Edits to a minibinder against a bacterial EVE domain-containing protein

Target, a bacterial EVE domain-containing protein: MQYWLFKTEPDAFSIDDLANIPDGIEHWDGIRNYQARNYLRDVVKLGDQVFIYHSSCKYVGIVGLAEVVKEGYVDHTQFDPESKYYDPKSTKDKPKWMMVDIHFKRKFVKTLLLKEIKTMPEISEIGLVKKGHRLTILPVNQNEFAWLLGKC

Starting minibinder: MSASMTKMMLMTAQMTTALIAMMYVENKKNEENSRKIHQIMKMGFRLIKKLKKKQQRQEDGKDKGNKKEDKEIKMMFMKLMMKTMMMQMAIA

The two are predicted to dock like this:
């Protein structure tokens, strides 16, 4: 079992949007960074635990928990010219972009703010606190995941 | 846009988006329908967020009556209603 942190801009898709889906299952589409795509395609596995993280907003931080329920597969939004994630260079024969499906587990009562995470000496390896790391799909080791979860 | 209008549009958008979300789940096995419904559902989520922000500004007395924003919200609202109705007809 692996642990992850997925970033989303809540104006585009929020933890509340996820919770409002009746079965709580959503495909995590629109990933357009090659390293993040490689994580989704090659590394993320069924049953992996995921922090949902809100970025580019007033309260930046960890807002909820989800579980991977479908491993990496073709992100269909790359083929739709009306999608903001459309990629005219991608073809159905050679798809560039991948997604996974996640299942909503929890919305935390309070956002665990990035500012608070940065003050935790127990948290040193996650990409959120490393200099220059801007990836939207981040691996999280088990000890740091458990620590952060205990703060929610 | 008046506070009364914002409230009515928000309630209507919430109801419509809930319907679309149910249609999305019911149609997940049909890839073409699922993709179209999913787009409409996300449009609904975005509209609700814009309306909630405007409602909050109106309640705080900070809403300036931005004509460009109001036009955008009305266009998003009409588009959501139209696409929802068309999708309901297509799968009926």
């Amino acid at each position: 079992m692996q642990y992850w942190l997925f970033k989303t801009e809540p104006d585009a898709f929020s933890i509340d949007d996820l919770a409002n889906i009746p079965d709580g299952i959503e495909h995590w589409d629109g990933i357009r960074n090659y390293q993040a795509r490689n994580y989704l395609r090659d590394v993320v596995k069924l049953g992996d635990q995921v922090f949902i993280y809100h970025s580019s907003c007033k309260y930046v931080g960890i807002v909820g928990l989800a579980e991977v329920v479908k491993e990496g597969y073709v992100d269909h939004t790359q083929f739709d010219p009306e999608s903001k994630y459309y990629d005219p260079k991608s073809t159905k024969d050679k798809p560039k972009w991948m997604m996974v499906d996640i299942h909503f587990k929890r919305k935390f009562v309070k956002t665990l703010l990035l500012k608070e995470i940065k003050t935790m000496p127990e948290i040193s390896e996650i990409g959120l606190v490393k200099k220059g790391h801007r990836l939207t799909i981040l691996p999280v080791n088990q000890n740091e995941f458990a620590w952060l979860l205990g703060k929610c | 846009m008046s506070a009364s209008m914002t409230k009515m549009m928000l309630m209507t958008a919430q109801m419509t988006t809930a319907l679309i979300a149910m249609m999305y789940v019911e149609n997940k096995k049909n890839e073409e329908n699922s993709r179209k419904i999913h787009q409409i559902m996300k449009m609904g989520f975005r509209l609700i967020k814009k309306l909630k922000k405007k409602q909050q500004r109106q309640e705080d007395g900070k809403d300036k009556g931005n004509k460009k924003e109001d036009k955008e919200i009305k266009m998003m609202f009409m588009k959501l209603m139209m696409k929802t109705m068309m999708m309901q007809m297509a799968i009926a």

Every structure and binding outcome below is a computational prediction, and none has been measured.

Variant 1. With K49->I, the binder is predicted to hold the target far less firmly than the template (the best design so far, here the starting sequence). K49, in the binder's second helix, forms a salt bridge with target D17 and hydrogen bonds to the loop backbone at target P10 and D11. Isoleucine can do neither, which may be why the variant has no reliable pose. The template keeps K49.

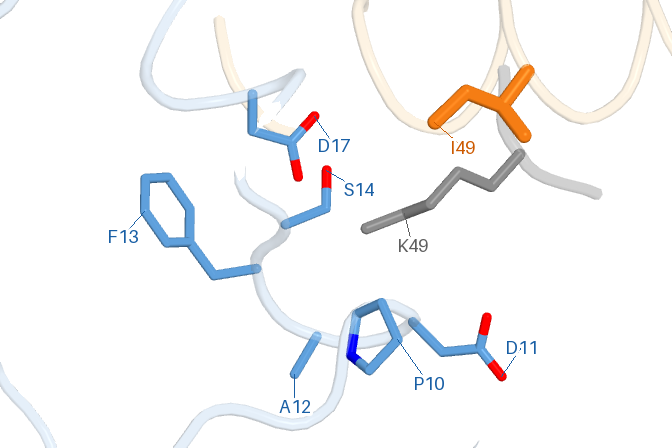
K49->I near target P10, D11 and D17, with the old side chain in gray, the new one in orange and target residues in blue. Each close-up shows one of several predicted models, with close polar atoms joined by dashes; the text goes by what most predictions agree on, which may be fewer bonds.

Variant 2. F45->L yields a binder that, compared to the template, is expected to grip the target far less firmly. F45, a helical turn before K49, rests against target F13 and D17. With leucine, the binder cannot be placed with confidence, suggesting that a smaller aliphatic group does not replace the broad aromatic face. F45 stays.

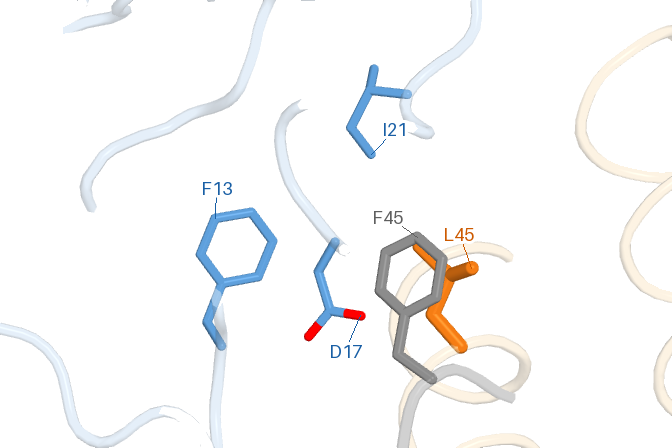
F45->L with target F13, D17 and I21.

Variant 3. Against the template, K49->Y likely wins on predicted binding by a wide margin. Tyrosine lies against target P10 and D11, giving up the lysine's backbone hydrogen bonds and its salt bridge to target D17. Binder K53 also loses its salt bridge to target D11. The ring may cover this loop well, but the contacts alone do not explain so large a gain. Y49 enters the template.

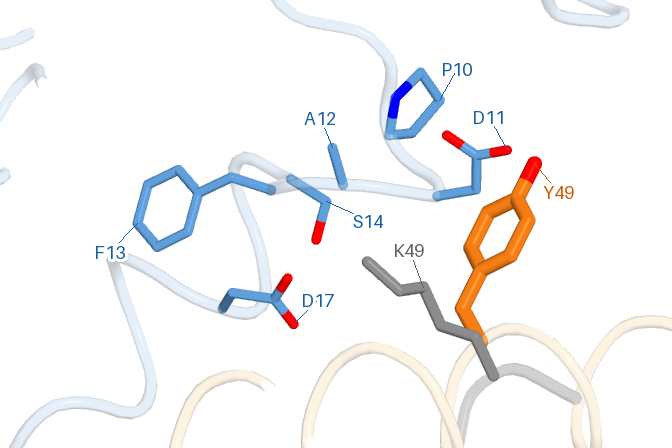
K49->Y with target P10, D11 and D17.

Variant 4. With H38->Y, the binder is modelled as holding the target far less firmly. H38, in the second helix, sits against the target strand at E26 and H27 and hydrogen bonds to E26. No dependable pose emerges with tyrosine, whose longer side chain probably cannot reproduce that close polar fit. H38 is retained.

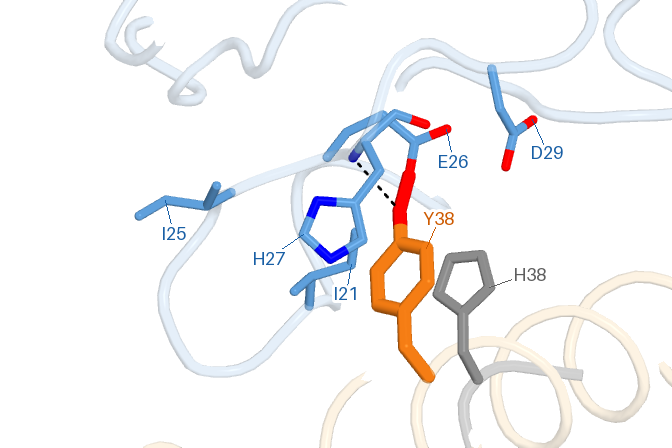
H38->Y with target I25, E26 and H27.

Variant 5. K28->V yields a binder with a far weaker predicted grip than the template's. K28, in the loop after the binder's first helix, forms a salt bridge with target D23. Valine has neither the reach nor the charge for this pairing, a plausible reason why the variant's placement is uncertain. The edit is dropped.

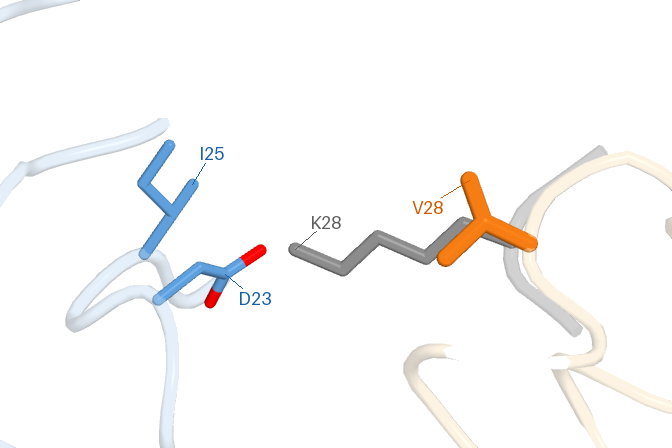
K28->V, laid onto the earlier design's pose, with target D23 and I25.

Variant 6. Against the template, K28->R likely ties on predicted binding. Arginine preserves the salt bridge to target D23, and also touches target I25 and hydrogen bonds to its backbone. These additions bring no clear benefit, which suggests that the charge pair is what counts. The template keeps K28.

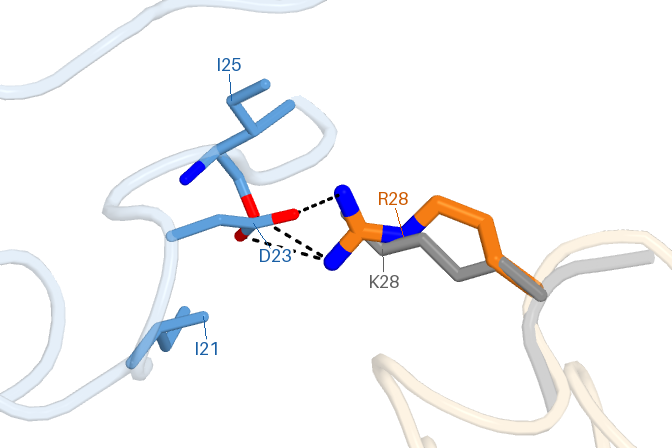
K28->R with target I21, D23 and I25.

Variant 7. With K28->Q, the binder is expected to hold the target far less firmly. Glutamine is fairly long and polar, but it cannot replace the lysine's salt bridge to target D23, and the model finds no convincing pose. Together with valine and arginine, this points to a need for positive charge at binder position 28. K28 stays.

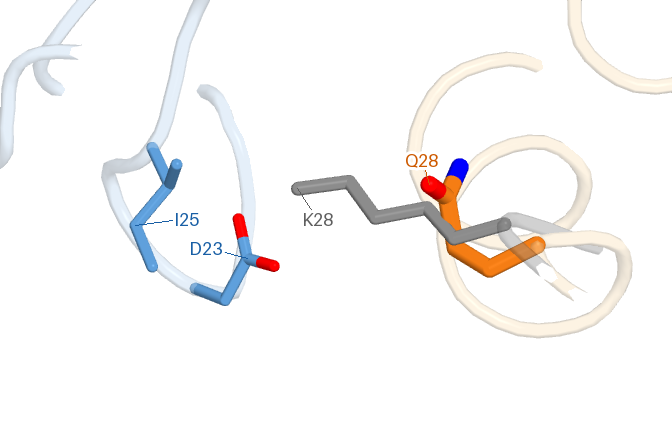
K28->Q, laid onto the earlier design's pose, with target D23 and I25.

Variant 8. M22->D yields a binder that is predicted to grip far less firmly than the template. M22, in the first helix, leans on target P22, whereas aspartate makes no lasting target contact. The pose shifts: binder Y24 and M41 meet target P22 and binder K42 meets target E26, but binder V25, Q39 and F45 lose contacts with target D23, D80 and F13, respectively. A short, charged group is probably a poor partner for the nonpolar proline ring. M22 is retained.

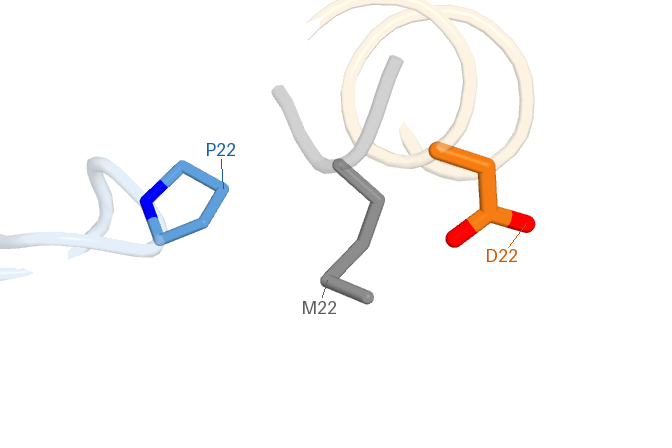
M22->D with target P22.

Variant 9. Against the template, V25->I likely loses heavily on predicted binding. In the binder's first helix, both side chains touch target P22 and D23. Elsewhere, binder K42 and K83 gain salt bridges to target E26 and E82, and binder F45 trades target F13 for N20, while binder H38 stops lying against target E26. These mixed changes do not clearly account for the loss. The template keeps V25.

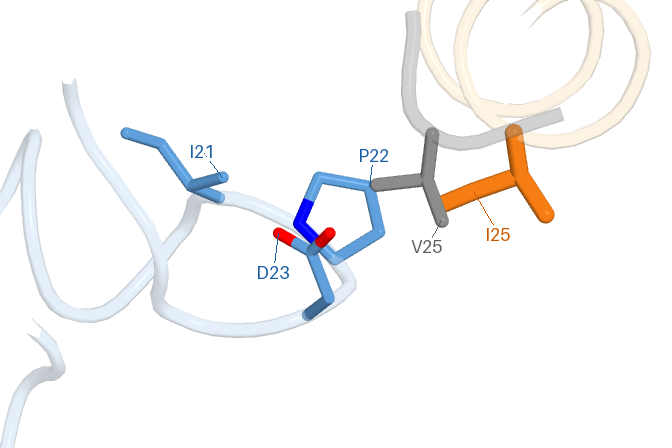
V25->I with target I21, P22 and D23.

Variant 10. With A21->L, the binder is modelled as holding the target far less firmly. A21, in the first helix, only grazes target N20 and P22. Leucine makes fuller contact with target P22, but binder V25 loses touch with target D23. The added nonpolar bulk may disturb the neighbouring fit while offering nothing to the amide of target N20. The edit is dropped.

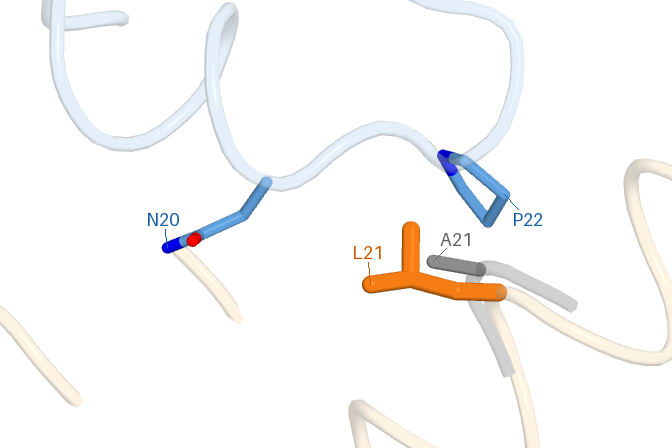
A21->L with target N20 and P22.

Variant 11. A21->K yields a binder that, compared to the template, is expected to grip more firmly. Where alanine hardly reaches, lysine lies along target N20 and P22 and hydrogen bonds to both the side chain and backbone of N20. The pose shifts, bringing binder Y24 against target I21 and P22 and into a hydrogen bond with target D23. Binder V25, Q39 and F45 lose contacts with target D23, D80 and F13, respectively. Lysine probably suits this site because its flexible chain can cover the proline while its amine reaches polar oxygens. K21 joins Y49 in the template.

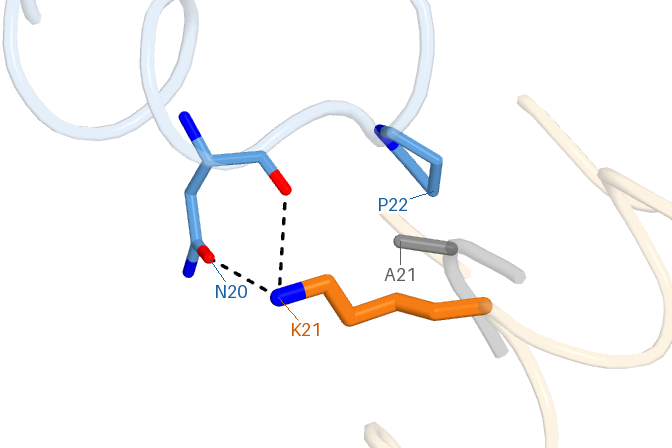
A21->K with target N20 and P22.

Variant 12. Against the template, F45->Q likely loses on predicted binding, and by a large margin. In the template's new pose, F45 spans target D17, N20 and I21, but glutamine keeps only D17. The binder shifts, its K21 parting from target N20 and its Y24 from target I21. The ring thus appears to support contacts made by the first helix as well as its own. F45 stays.

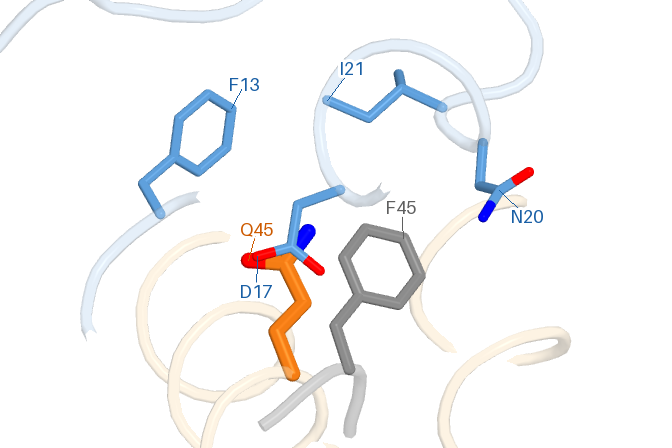
F45->Q with target D17, N20 and I21.

Variant 13. With F45->A, the predicted hold on the target is far weaker. Alanine removes the ring that covers target D17, N20 and I21, presumably leaving a gap, and the binder has no trustworthy placement. The edit is dropped.

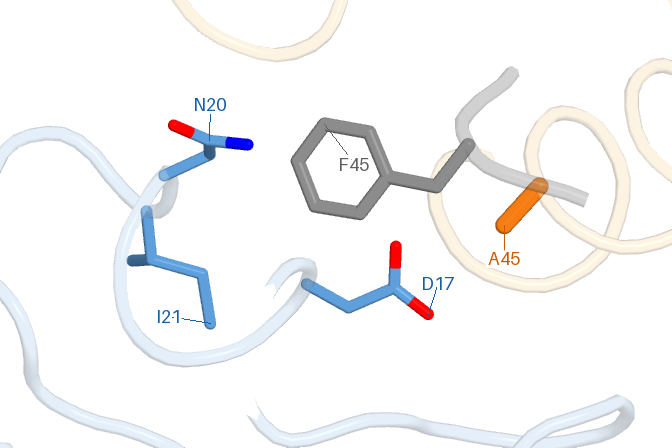
F45->A with target D17, N20 and I21.

Variant 14. F45->M yields a binder with a far weaker computed grip than the template's. Methionine only brushes the surface that phenylalanine covers at target D17, N20 and I21. Binder Q39 gains a hydrogen bond to target H76, but binder K21 and Y24 again lose target N20 and I21, respectively. As with leucine, hydrophobicity alone seems insufficient without the ring's size and flat shape. F45 is retained.

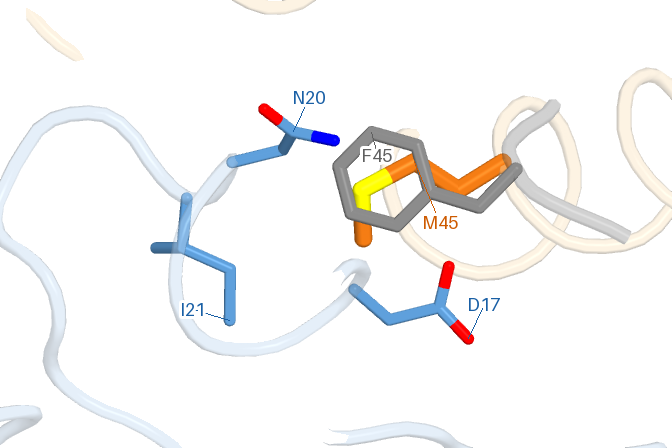
F45->M with target D17, N20 and I21.

Variant 15. Against the template, Y24->N likely suffers a large loss in predicted binding. Y24, in the first helix, lies across the target loop from I21 to D23 and hydrogen bonds to D23. Asparagine can also form hydrogen bonds, but is probably too small to cover this loop, and the resulting pose is unreliable. The template keeps Y24.

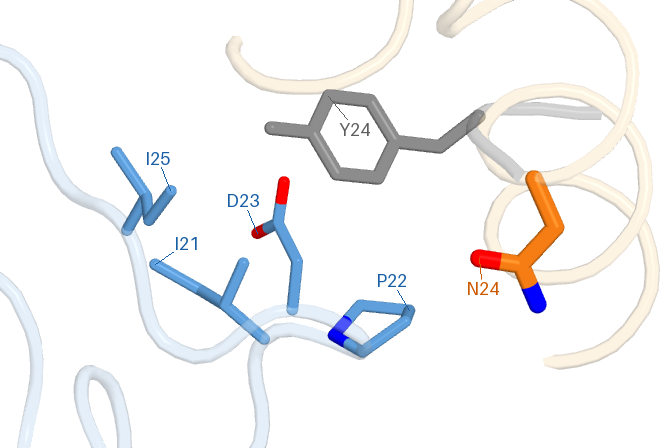
Y24->N, laid onto the earlier design's pose, with target I21, P22 and D23.

Variant 16. With K21->E, the binder is predicted to hold the target far less firmly. K21 touches target P22 and hydrogen bonds to target N20, whereas the glutamate variant cannot be positioned with confidence. A carboxylate cannot donate those hydrogen bonds and may be repelled by this acidic face of the target. K21 stays.

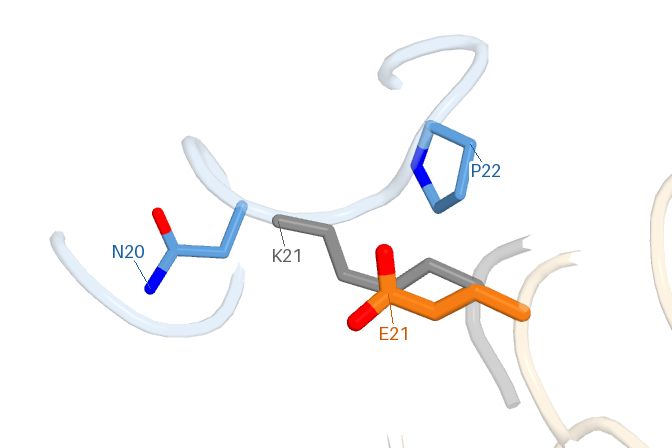
K21->E with target N20 and P22.

Variant 17. Y49->K yields a binder that, compared to the template, is expected to grip more firmly. Y49 touches and hydrogen bonds to target D11. Lysine restores the salt bridge to target D17 and the backbone hydrogen bonds at target P10 and D11, and binder K53 pairs with target D11 again. This reverses the preference seen in variant 3. The templates for the two comparisons differ otherwise only at binder position 21, so the pose adopted with K21 may be what favors lysine here. K49 returns to the template.

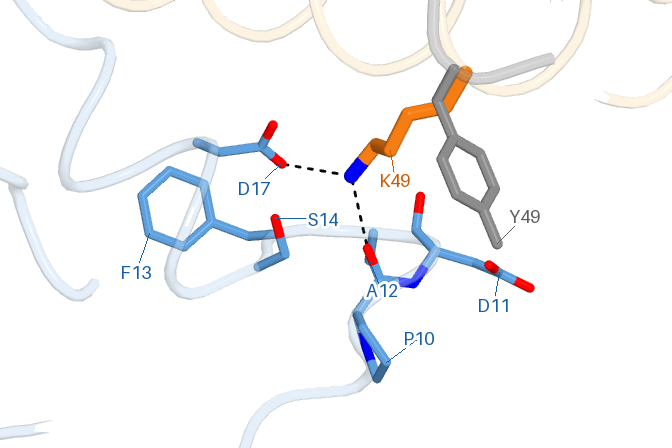
Y49->K with target P10, D11 and D17.

Variant 18. Against the template, V25->L likely ties on predicted binding. Leucine touches target P22 as valine does, while binder Y24 loses its contact with target I21. The site appears to tolerate this larger side chain without rewarding it. Isoleucine was tried in an earlier template, so its poorer result cannot be assigned to shape alone. V25 is retained.

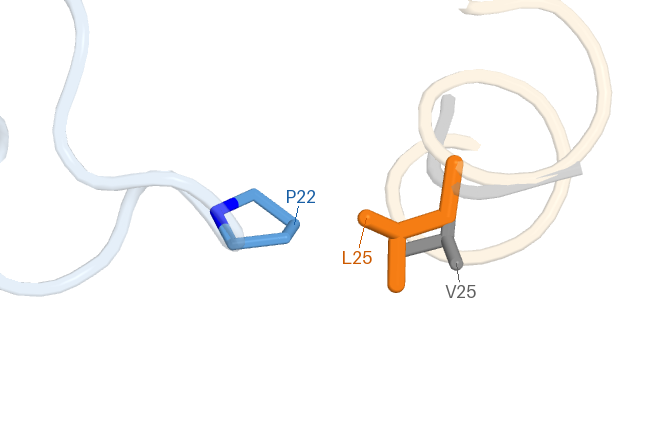
V25->L with target P22.

The best design overall is variant 17, which differs from the start only by A21->K. It has a confidently modelled interface and is predicted to bind far more firmly than the starting design.

Final minibinder: MSASMTKMMLMTAQMTTALIKMMYVENKKNEENSRKIHQIMKMGFRLIKKLKKKQQRQEDGKDKGNKKEDKEIKMMFMKLMMKTMMMQMAIA

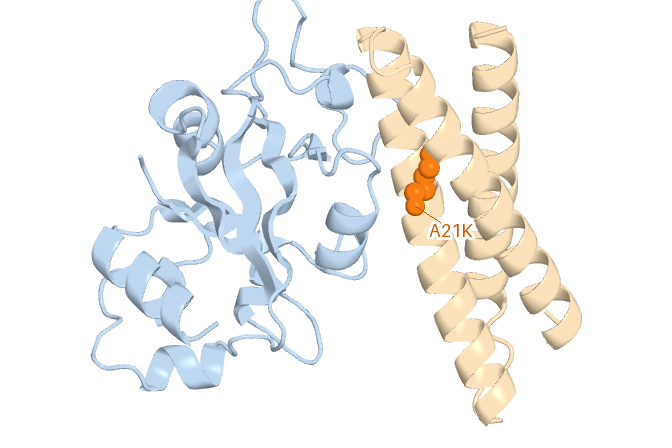
The whole final complex, with the target in pale blue, the binder in pale orange and the side chain that differs from the start as orange spheres.

The predictions favor a binder that surrounds the target's I21 and P22 with aromatic and nonpolar groups and meets the nearby acidic residues with positive charge. In the binder's first helix, they favor lysine at 21 to hydrogen bond with target N20, tyrosine at 24 to cover the I21 to D23 loop, and valine or leucine at 25 against P22. Binder position 28 does best with lysine or arginine for target D23.

In the second helix, the predictions favor histidine at 38 against target E26 and H27, and phenylalanine at 45 over target D17, N20 and I21. Position 49 depends on context: tyrosine is preferred alongside A21, but lysine, reaching target D17 and the P10 and D11 backbone, is preferred alongside K21. Binder K42, K53 and K83 add salt bridges to target E26 and D29, D11, and E82, respectively, although these positions were not edited.

The predictions argue against acidic residues at binder positions 21 and 22, neutral ones at 28, and smaller, nonaromatic replacements for Y24 or F45. They also disfavor leucine at 21, tyrosine at 38, and isoleucine at 25 or 49 in the templates where these were tried.